Q: The target is a copper chaperone from Roseateles, possibly a single domain of it, with this sequence: MKATLTLLALSCAAAATPTSVGVRSITLERGCGGCAQSLHITLRSDDSLEWVIPGHERMGTQEQRFSAHLQTGQFQAIAALFMGKNFLALADDYADPTLQDGPWSRLQLEREDHSVKQVWRRGEAGPAVLNELEAAVETAAAQARAASVPRDKP

The starting minibinder is: NQQEEEEDLEEYFRNLIRSQLRRAEEEAEGGSEEERRERRRAAAEQLRALFRRFVNDPRLREIFERVLREEQ

Folding the sequences together gives this model.
């Protein structure tokens, strides 16, 4: 005797999906020493994007933020490109020992388990696939921003 | 190994596609079964078109489109 009713076993998180299958966001950041302007683009799995141009208090410029929408499914196509090009297997950084400063970029991919892979590089250091991945993000953001510009109201 | 990496990629694509197609069907909740099927079909075509636009690798296109057909 003793039918122990343990409802707890039925609520175990066996339905929790492996977080390795989803990409939540992709971020591109660019900068350089002495650049007047840097770039920060974030694409999100709800097909939204945010484009940030940081402000400089000393220069008297304010931060600018632009929000826009990707086409439905566009984030997932770009995420599939990153995963298909094996972004997760790249090194965390690619230095060019002949450059002590100059332009740099950082690509970041966040998965649904909140794990993050970042790849930083100076100039064009590292595998050429990084050019393709960065261009995919920039092209998508540029197209979305252009499509979201208001026309003059009648 | 290369075969294992391709199998992992196929699984990623399959989960991604299933999620997107399911969301398209859920956005037609309250509609007819025919409307849900049409939304699913339209979402699949949209994914295919977007993938071709942003992915210029024939191997990746072949894998993605094969999985997309299997999930429809």
């Amino acid at each position: 005797m003793k039918a122990t009713l343990t409802l707890l076993a039925l609520s175990c998180a066996a339905a929790a999906t492996p977080t390795s299958v989803g990409v939540r966001s992709i971020t591109l950041e660019r900068g350089c020493g002495g650049c007047a302007q840097s770039l920060h683009i974030t694409l999100r799995s709800d097909d939204s994007l945010e484009w940030v141009i940081p402000g400089h208090e000393r220069m008297g410029t304010q931060e600018q933020r632009f929000s826009a929408h990707l086409q439905t499914g566009q984030f997932q196509a770009i995420a599939a490109l990153f995963m298909g090009k094996n972004f997760l297997a790249l090194a965390d950084d690619y230095a060019d020992p002949t450059l002590q400063d100059g332009p740099w970029s950082r690509l970041q991919l966040e998965r649904e388990d909140h794990s993050v892979k970042q790849v930083w590089r100076r100039g064009e250091a590292g595998p050429a696939v990084l050019n393709e991945l960065e261009a995919a993000v920039e092209t998508a953001a540029a197209q979305a921003r252009a499509a979201s510009v208001p026309r003059d109201k009648p | 190994n290369q075969q294992e990496e391709e199998e992992d990629l196929e699984e990623y694509f399959r989960n991604l596609i299933r999620s997107q197609l399911r969301r398209a069907e859920e956005e037609a909740e309250g509609g007819s079964e025919e409307e849900r099927r049409e939304r699913r079909r339209a979402a699949a075509e949209q994914l295919r078109a977007l993938f071709r636009r942003f992915v210029n690798d024939p191997r990746l296109r072949e894998i993605f489109e094969r999985v997309l057909r299997e999930e429809q």

A: All structures here are predicted, and every change in binding is a computer model's judgment of them rather than a measurement.

Q: Leu47, in the binder's second helix, rests against target Gly73. What does L47V do?

A: Predicted binding is much weaker. Val47 makes no lasting target contact, although binder Tyr12 picks up target Ala80. Glycine has no side chain to meet its partner halfway, so valine is probably too short.

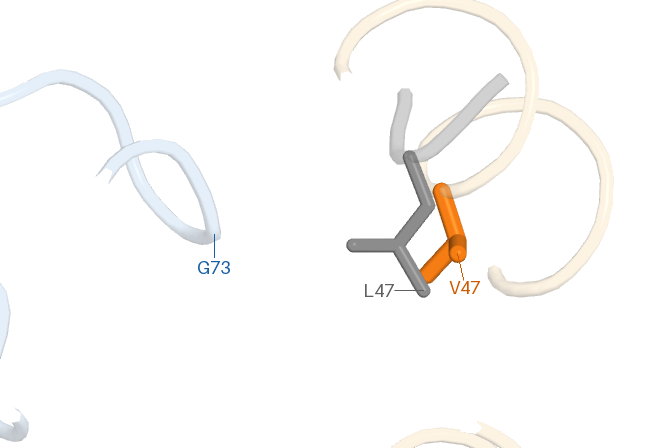
L47V beside target Gly73, with the old side chain gray, the new one orange and target residues blue. Throughout, dashed lines are the polar contacts of just the one model drawn; the text counts only contacts that most of the models share.

Q: In the first helix, Leu9 lies on target Met83 and Gly84, and Phe13 on Ala80. What about L9H+F13V?

A: This mutant is predicted to bind far worse, and the model cannot place it reliably. Shrinking Phe13 may uncover a nonpolar patch, but the swaps cannot be judged separately.

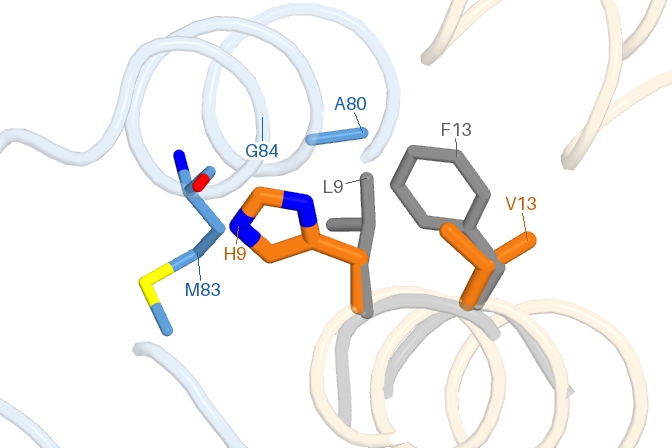
L9H+F13V laid onto the parent's pose, near target Ala80, Met83 and Gly84.

Q: Asp8 has no stable target contact, while Leu50, in the second helix, meets target Gln71, Gly73 and Gln74. How does D8E+L50A fare?

A: Computed binding goes up, and this becomes the parent sequence. Glu8 stays clear of the target and Ala50 keeps only Gly73. Binder Phe54 and Val55 gain target Ala77, while Leu60 loses Lys85. A smaller residue at 50 may let the helix settle closer, though neither swap is tried alone.

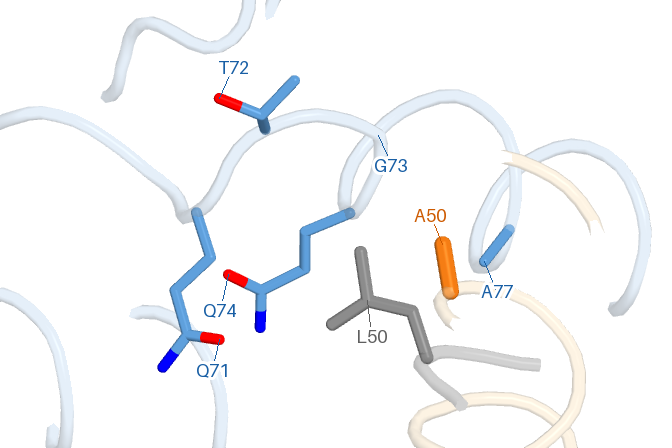
L50A with target Gln71, Thr72, Gly73, Gln74 and Ala77.

Q: Leu60, in the third helix, now touches target Leu81 and Gly84. What happens with L60T?

A: It is predicted to be very damaging. Thr60 loses both contacts, presumably because a short, partly polar side chain cannot fill leucine's place against this nonpolar surface.

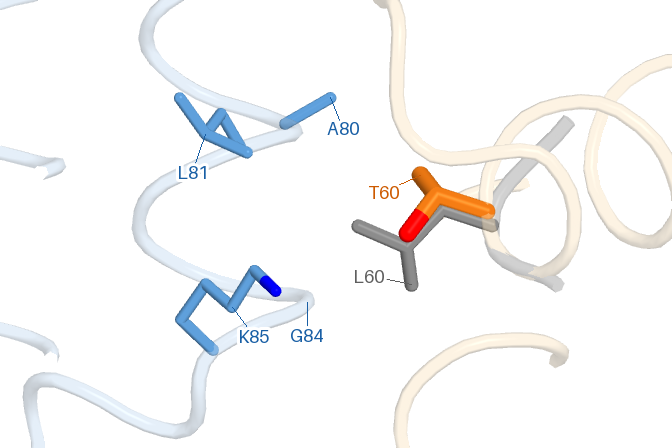
L60T near target Ala80, Leu81, Gly84 and Lys85.

Q: Leu9 sits on target Gly84, and Tyr12 spans Ser20, Gly22, Val23 and Met83. And L9M+Y12M?

A: Computed binding drops sharply. Met9 keeps Gly84, but Met12 holds only Met83. The binder shifts, with Phe13 reaching target Gly84 and Leu16 trading Gln76 for Ala79 and Ala80. Tyrosine's broad ring may bridge the target's loop and helix better than a flexible chain, though both swaps could contribute.

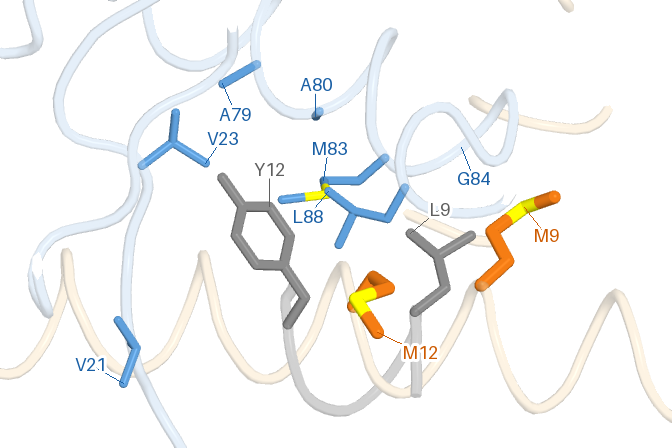
L9M+Y12M among target Val21, Val23, Ala79, Ala80, Met83, Gly84 and Leu88.

Q: Phe54, late in the second helix, contacts target Gln71, Gln74 and Ala77, and Leu60 contacts Leu81 and Gly84. What comes of F54Q+L60R?

A: The pair is predicted to bind much worse, with no dependable binding arrangement. Both swaps put polar groups where hydrophobic ones met the target, and either could be responsible.

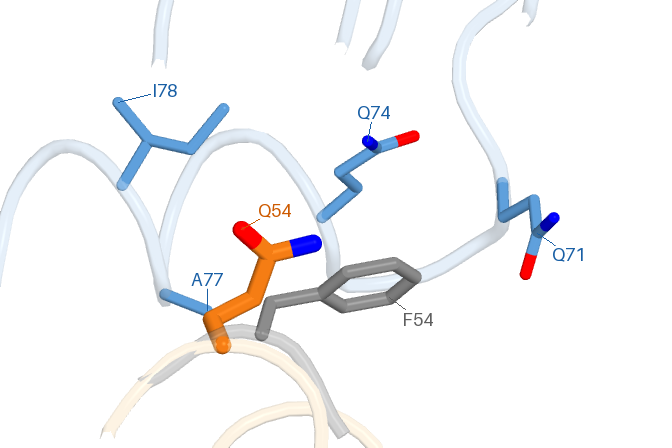
F54Q laid onto the parent's pose, near target Gln71, Gln74, Ala77 and Ile78.

Q: Leu16, in the first helix, leans on target Gln76. How about L16F?

A: Predicted binding is far weaker. Phe16 still meets Gln76, while binder Phe51 loses target Ala77 and Leu60 regains Lys85. The ring may crowd its neighbors, but these modest changes do not fully explain the drop.

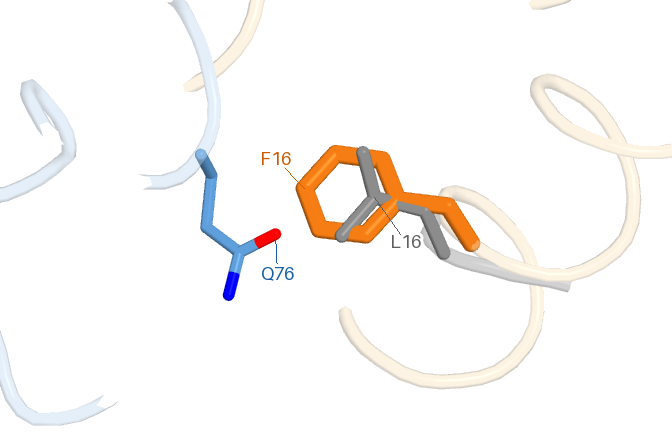
L16F beside target Gln76.

Q: Glu11 grazes target Thr19 and Ser20, and Phe51, in the second helix, covers Ala77 and Ala80. What does E11K+F51L give?

A: It is predicted to be tolerated, with no clear gain, so the parent sequence stays. Lys11 brushes Ser20, and Leu51 keeps Ala77. Leucine seems to supply enough hydrophobic bulk, and the charge reversal lies at the interface's edge.

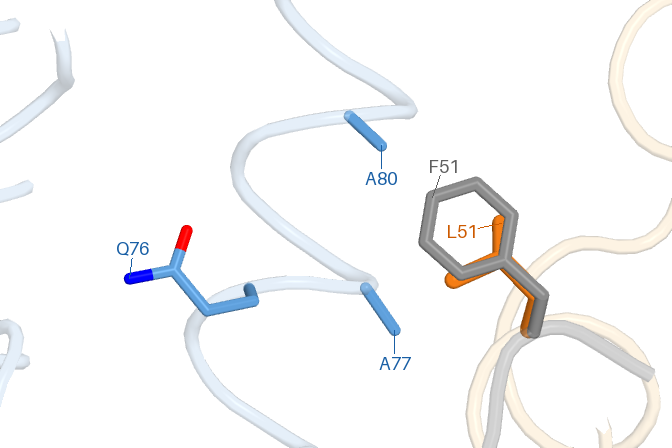
F51L with target Gln76, Ala77 and Ala80.

Q: And F51A, at that same position over target Ala77 and Ala80?

A: Computed binding falls steeply. Ala51 reaches neither residue. The target's alanines offer only methyl groups, so the binder probably has to provide the bulk that closes the gap.

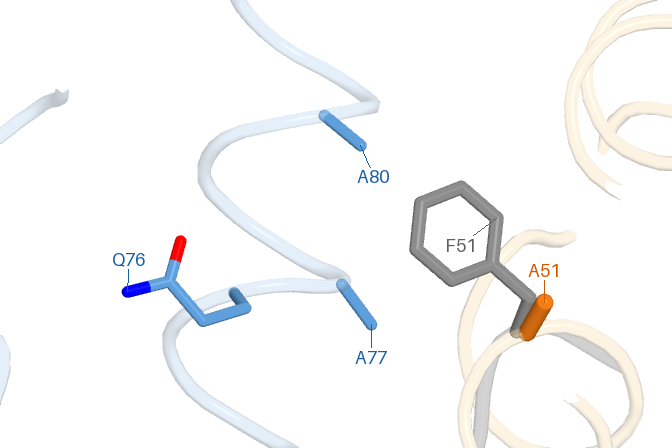
F51A with target Gln76, Ala77 and Ala80.

Q: What about F54V, replacing the ring that lies against target Gln71, Gln74 and Ala77?

A: This mutant is predicted to bind better and becomes the parent sequence. Val54 touches target Ala77, Ile78 and Leu81. Binder Leu60 regains Lys85, while Phe51 and Val55 give up Ala77. Compact valine appears to fit a hydrophobic patch, whereas the ring lay largely against polar glutamines.

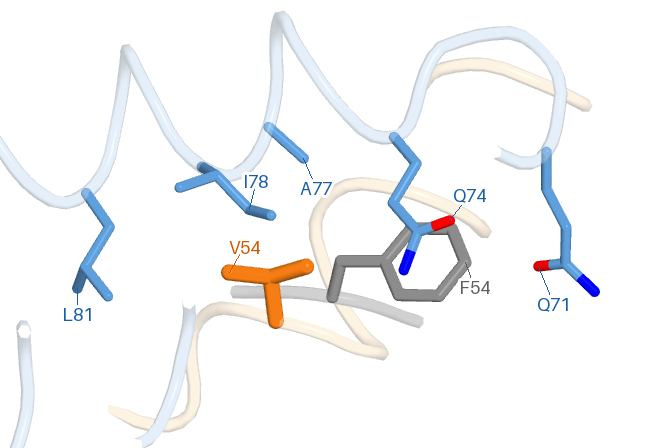
F54V with target Gln71, Gln74, Ala77, Ile78 and Leu81.

Q: Glu7 has no lasting target contact, and Leu16 touches target Gln76. What is the result of E7R+L16N?

A: Predicted binding is about the same, and the parent sequence is kept. Arg7 stays off the target, while Asn16 hydrogen-bonds to Gln76. That bond may offset the lost packing, suggesting position 16 accepts polarity more readily than bulk.

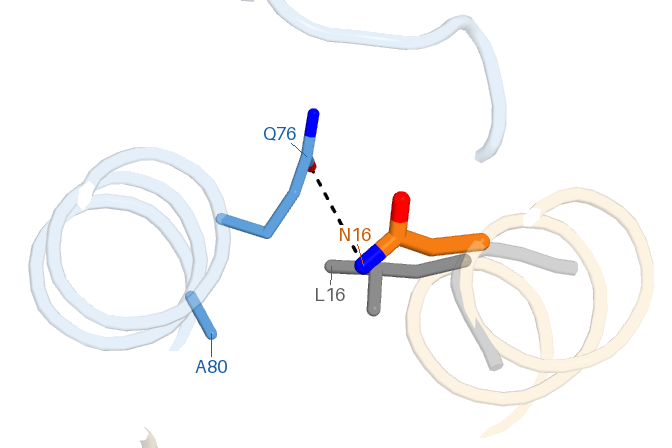
L16N near target Gln76 and Ala80.

Q: Tyr12 lies on target Val23 and Met83, and Gln20, further along the first helix, on Gln76. What follows from Y12N+Q20N?

A: The combination is predicted to be highly damaging. Asn20 keeps Gln76, but Asn12 retains only Met83. Binder Glu8 loses target Thr19, Leu9 loses Met83, Leu16 moves from Gln76 to Ala79 and Ala80, and Phe51 regains Ala77. The resemblance to L9M+Y12M points to the missing tyrosine ring, without isolating it.

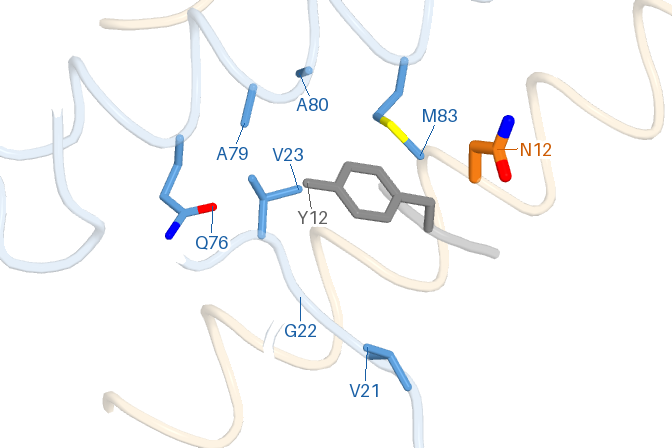
Y12N among target Val21, Gly22, Val23, Gln76, Ala79, Ala80 and Met83.

Q: Leu9 meets target Met83 and Gly84, and Arg53, in the second helix, hydrogen-bonds to Gln71. How does L9D+R53Q do?

A: Computed binding hardly moves, leaving the parent sequence in place. Asp9 and Gln53 only skim their old partners. Binder Arg59 gains a hydrogen bond to the backbone of target Gly84 and Phe51 regains Ala77, while Glu8 loses Thr19 and Leu60 loses Lys85. The gains may balance the losses.

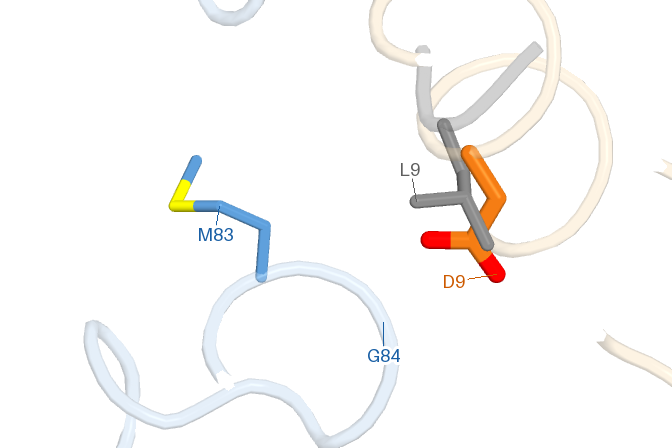
L9D beside target Met83 and Gly84.

Q: Glu5, early in the first helix, holds no target contact. What if E5Q+L9D changes it along with Leu9, over target Met83 and Gly84?

A: The pair is predicted to be tolerated but is not carried forward. Gln5 touches and hydrogen-bonds to target Asn86, Asp9 only grazes its partners, and binder Arg59 again bonds to the Gly84 backbone. Leucine at 9 looks dispensable, at least with these polar contacts nearby.

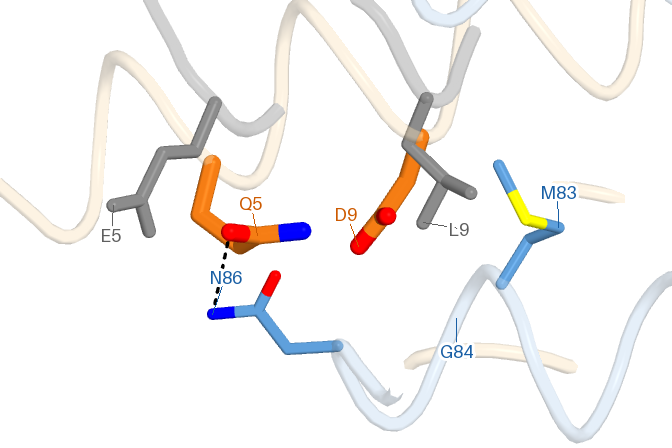
E5Q+L9D with target Met83, Gly84 and Asn86.

Q: Gln46, in the second helix, brushes target Thr72, and Asn56, in the following loop, has no firm target contact. And Q46N+N56P?

A: Predicted binding is essentially unchanged, so the parent sequence stands. Asn46 still brushes Thr72, Pro56 skims target Glu132, and binder Leu9 loses Met83. Both swapped positions seem peripheral, and the loop apparently accommodates proline.

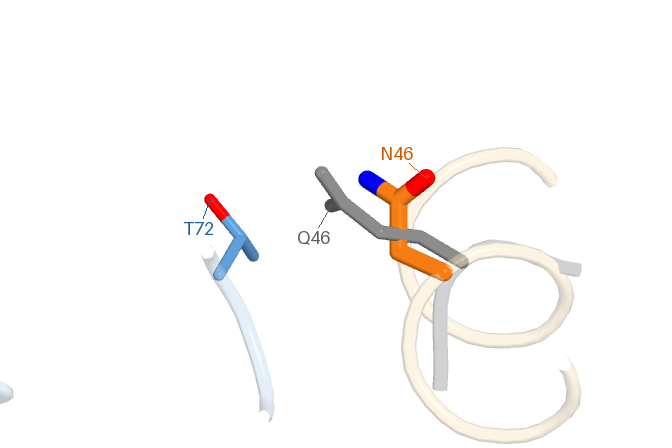
Q46N beside target Thr72.

Q: Asp57, in that loop, lies against target Lys85 and forms a salt bridge with it. What does D57E do?

A: It is predicted to be neutral and is not adopted. Glu57 keeps the salt bridge, though not the packing. Flexible lysine can probably pair with an acid of either length.

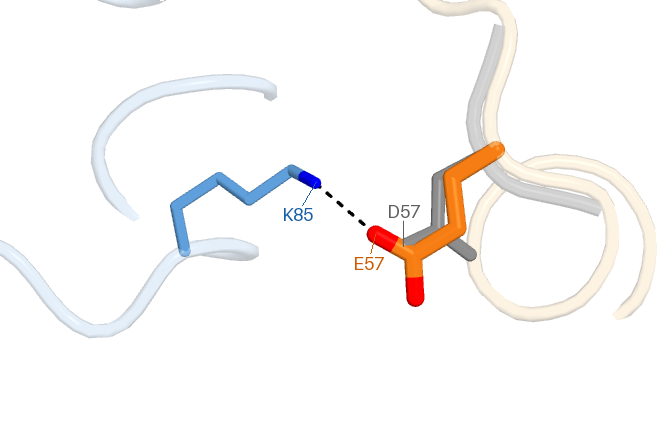
D57E beside target Lys85.

Q: Arg23, in the first helix, just reaches target Ser45, and Phe51 now rests on Ala80. What about R23F+F51N?

A: Computed binding goes down sharply, and the binder's placement becomes uncertain. A small polar residue at 51 plausibly leaves a gap, as alanine seems to, although Phe23 may contribute.

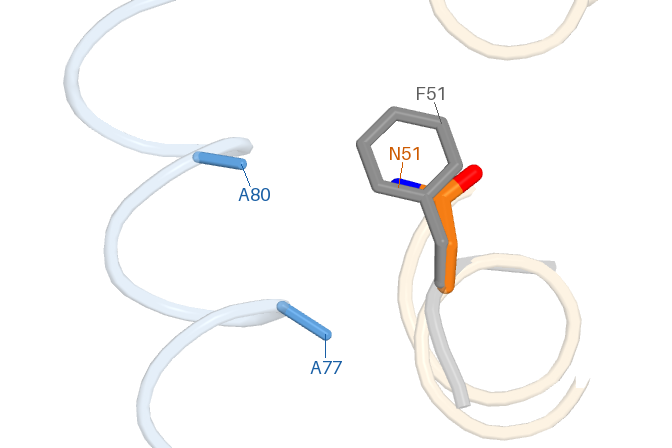
F51N near target Ala77 and Ala80.

Q: Phe13 and Phe51 meet target Ala80 from different helices. How does F13H+F51K fare?

A: It is predicted to bind far worse, and no trustworthy complex emerges. Ala80's methyl group offers nothing to polar histidine or charged lysine. The swaps might also loosen the binder's own core, and their effects cannot be separated.

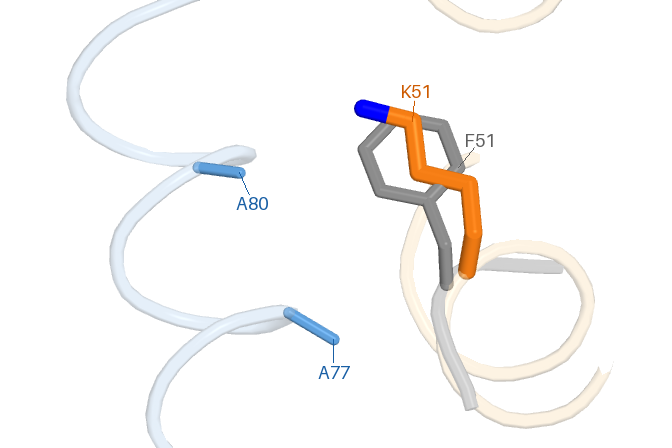
F13H+F51K laid onto the parent's pose, near target Ala77 and Ala80.

Q: What does E5Q do alone, given that Glu5 makes no lasting target contact?

A: Predicted binding stays level, and the parent sequence is retained. Gln5 only skims target Asn86, without the hydrogen bond seen alongside L9D, so that bond seems to depend on context.

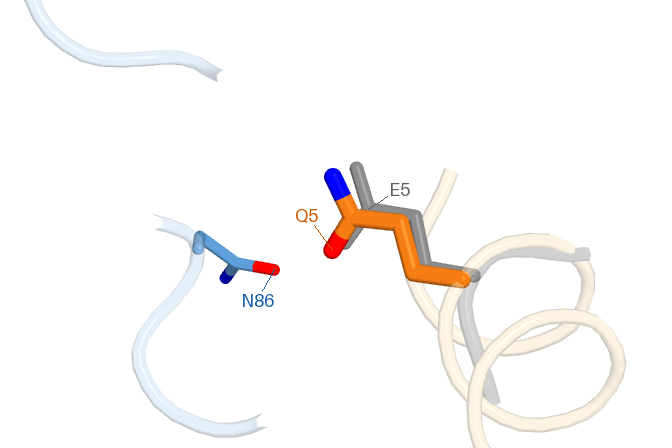
E5Q near target Asn86.

Q: Which design comes out best overall?

A: The one carrying D8E+L50A+F54V. It is predicted to bind far better than the starting design, with a confidently modelled interface. Its sequence is: NQQEEEEELEEYFRNLIRSQLRRAEEEAEGGSEEERRERRRAAAEQLRAAFRRVVNDPRLREIFERVLREEQ

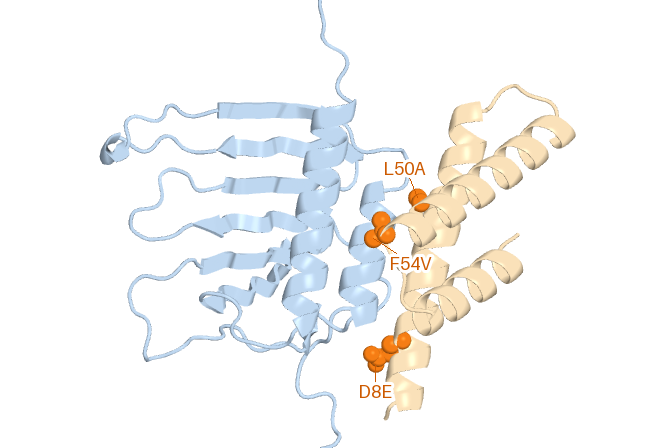
The final complex, with the target pale blue, the binder pale orange and side chains that differ from the start as orange spheres.

Q: What does this target want from a binder?

A: The predictions favor hydrophobic side chains sized to fit the target's helical surface from Gln74 to Lys85. Its alanines and glycine leave room for the binder to fill, with phenylalanine or leucine at 51 near Ala77 and Ala80, and leucine at 60 against Gly84. Leucine is also preferred to valine at 47, which starts out against Gly73. Tyr12, over target Val23 and Met83, and Phe13, over Ala80, look worth keeping, though they are only ever changed in pairs.

Elsewhere the predictions favor smaller residues: valine at 54 against target Ala77, Ile78 and Leu81, and probably alanine at 50 over Gly73, which arrives together with D8E. At 16, leucine or asparagine suits target Gln76, and at 57 either acid pairs with Lys85. Binder positions 5, 7, 9, 11, 46, 53 and 56 each accept some change with little predicted effect.

The things to avoid, by these predictions, are short side chains at 47, 51 and 60, a bulky ring at 16, and probably the loss of the rings at 12 and 13 or polar groups facing target Ala80.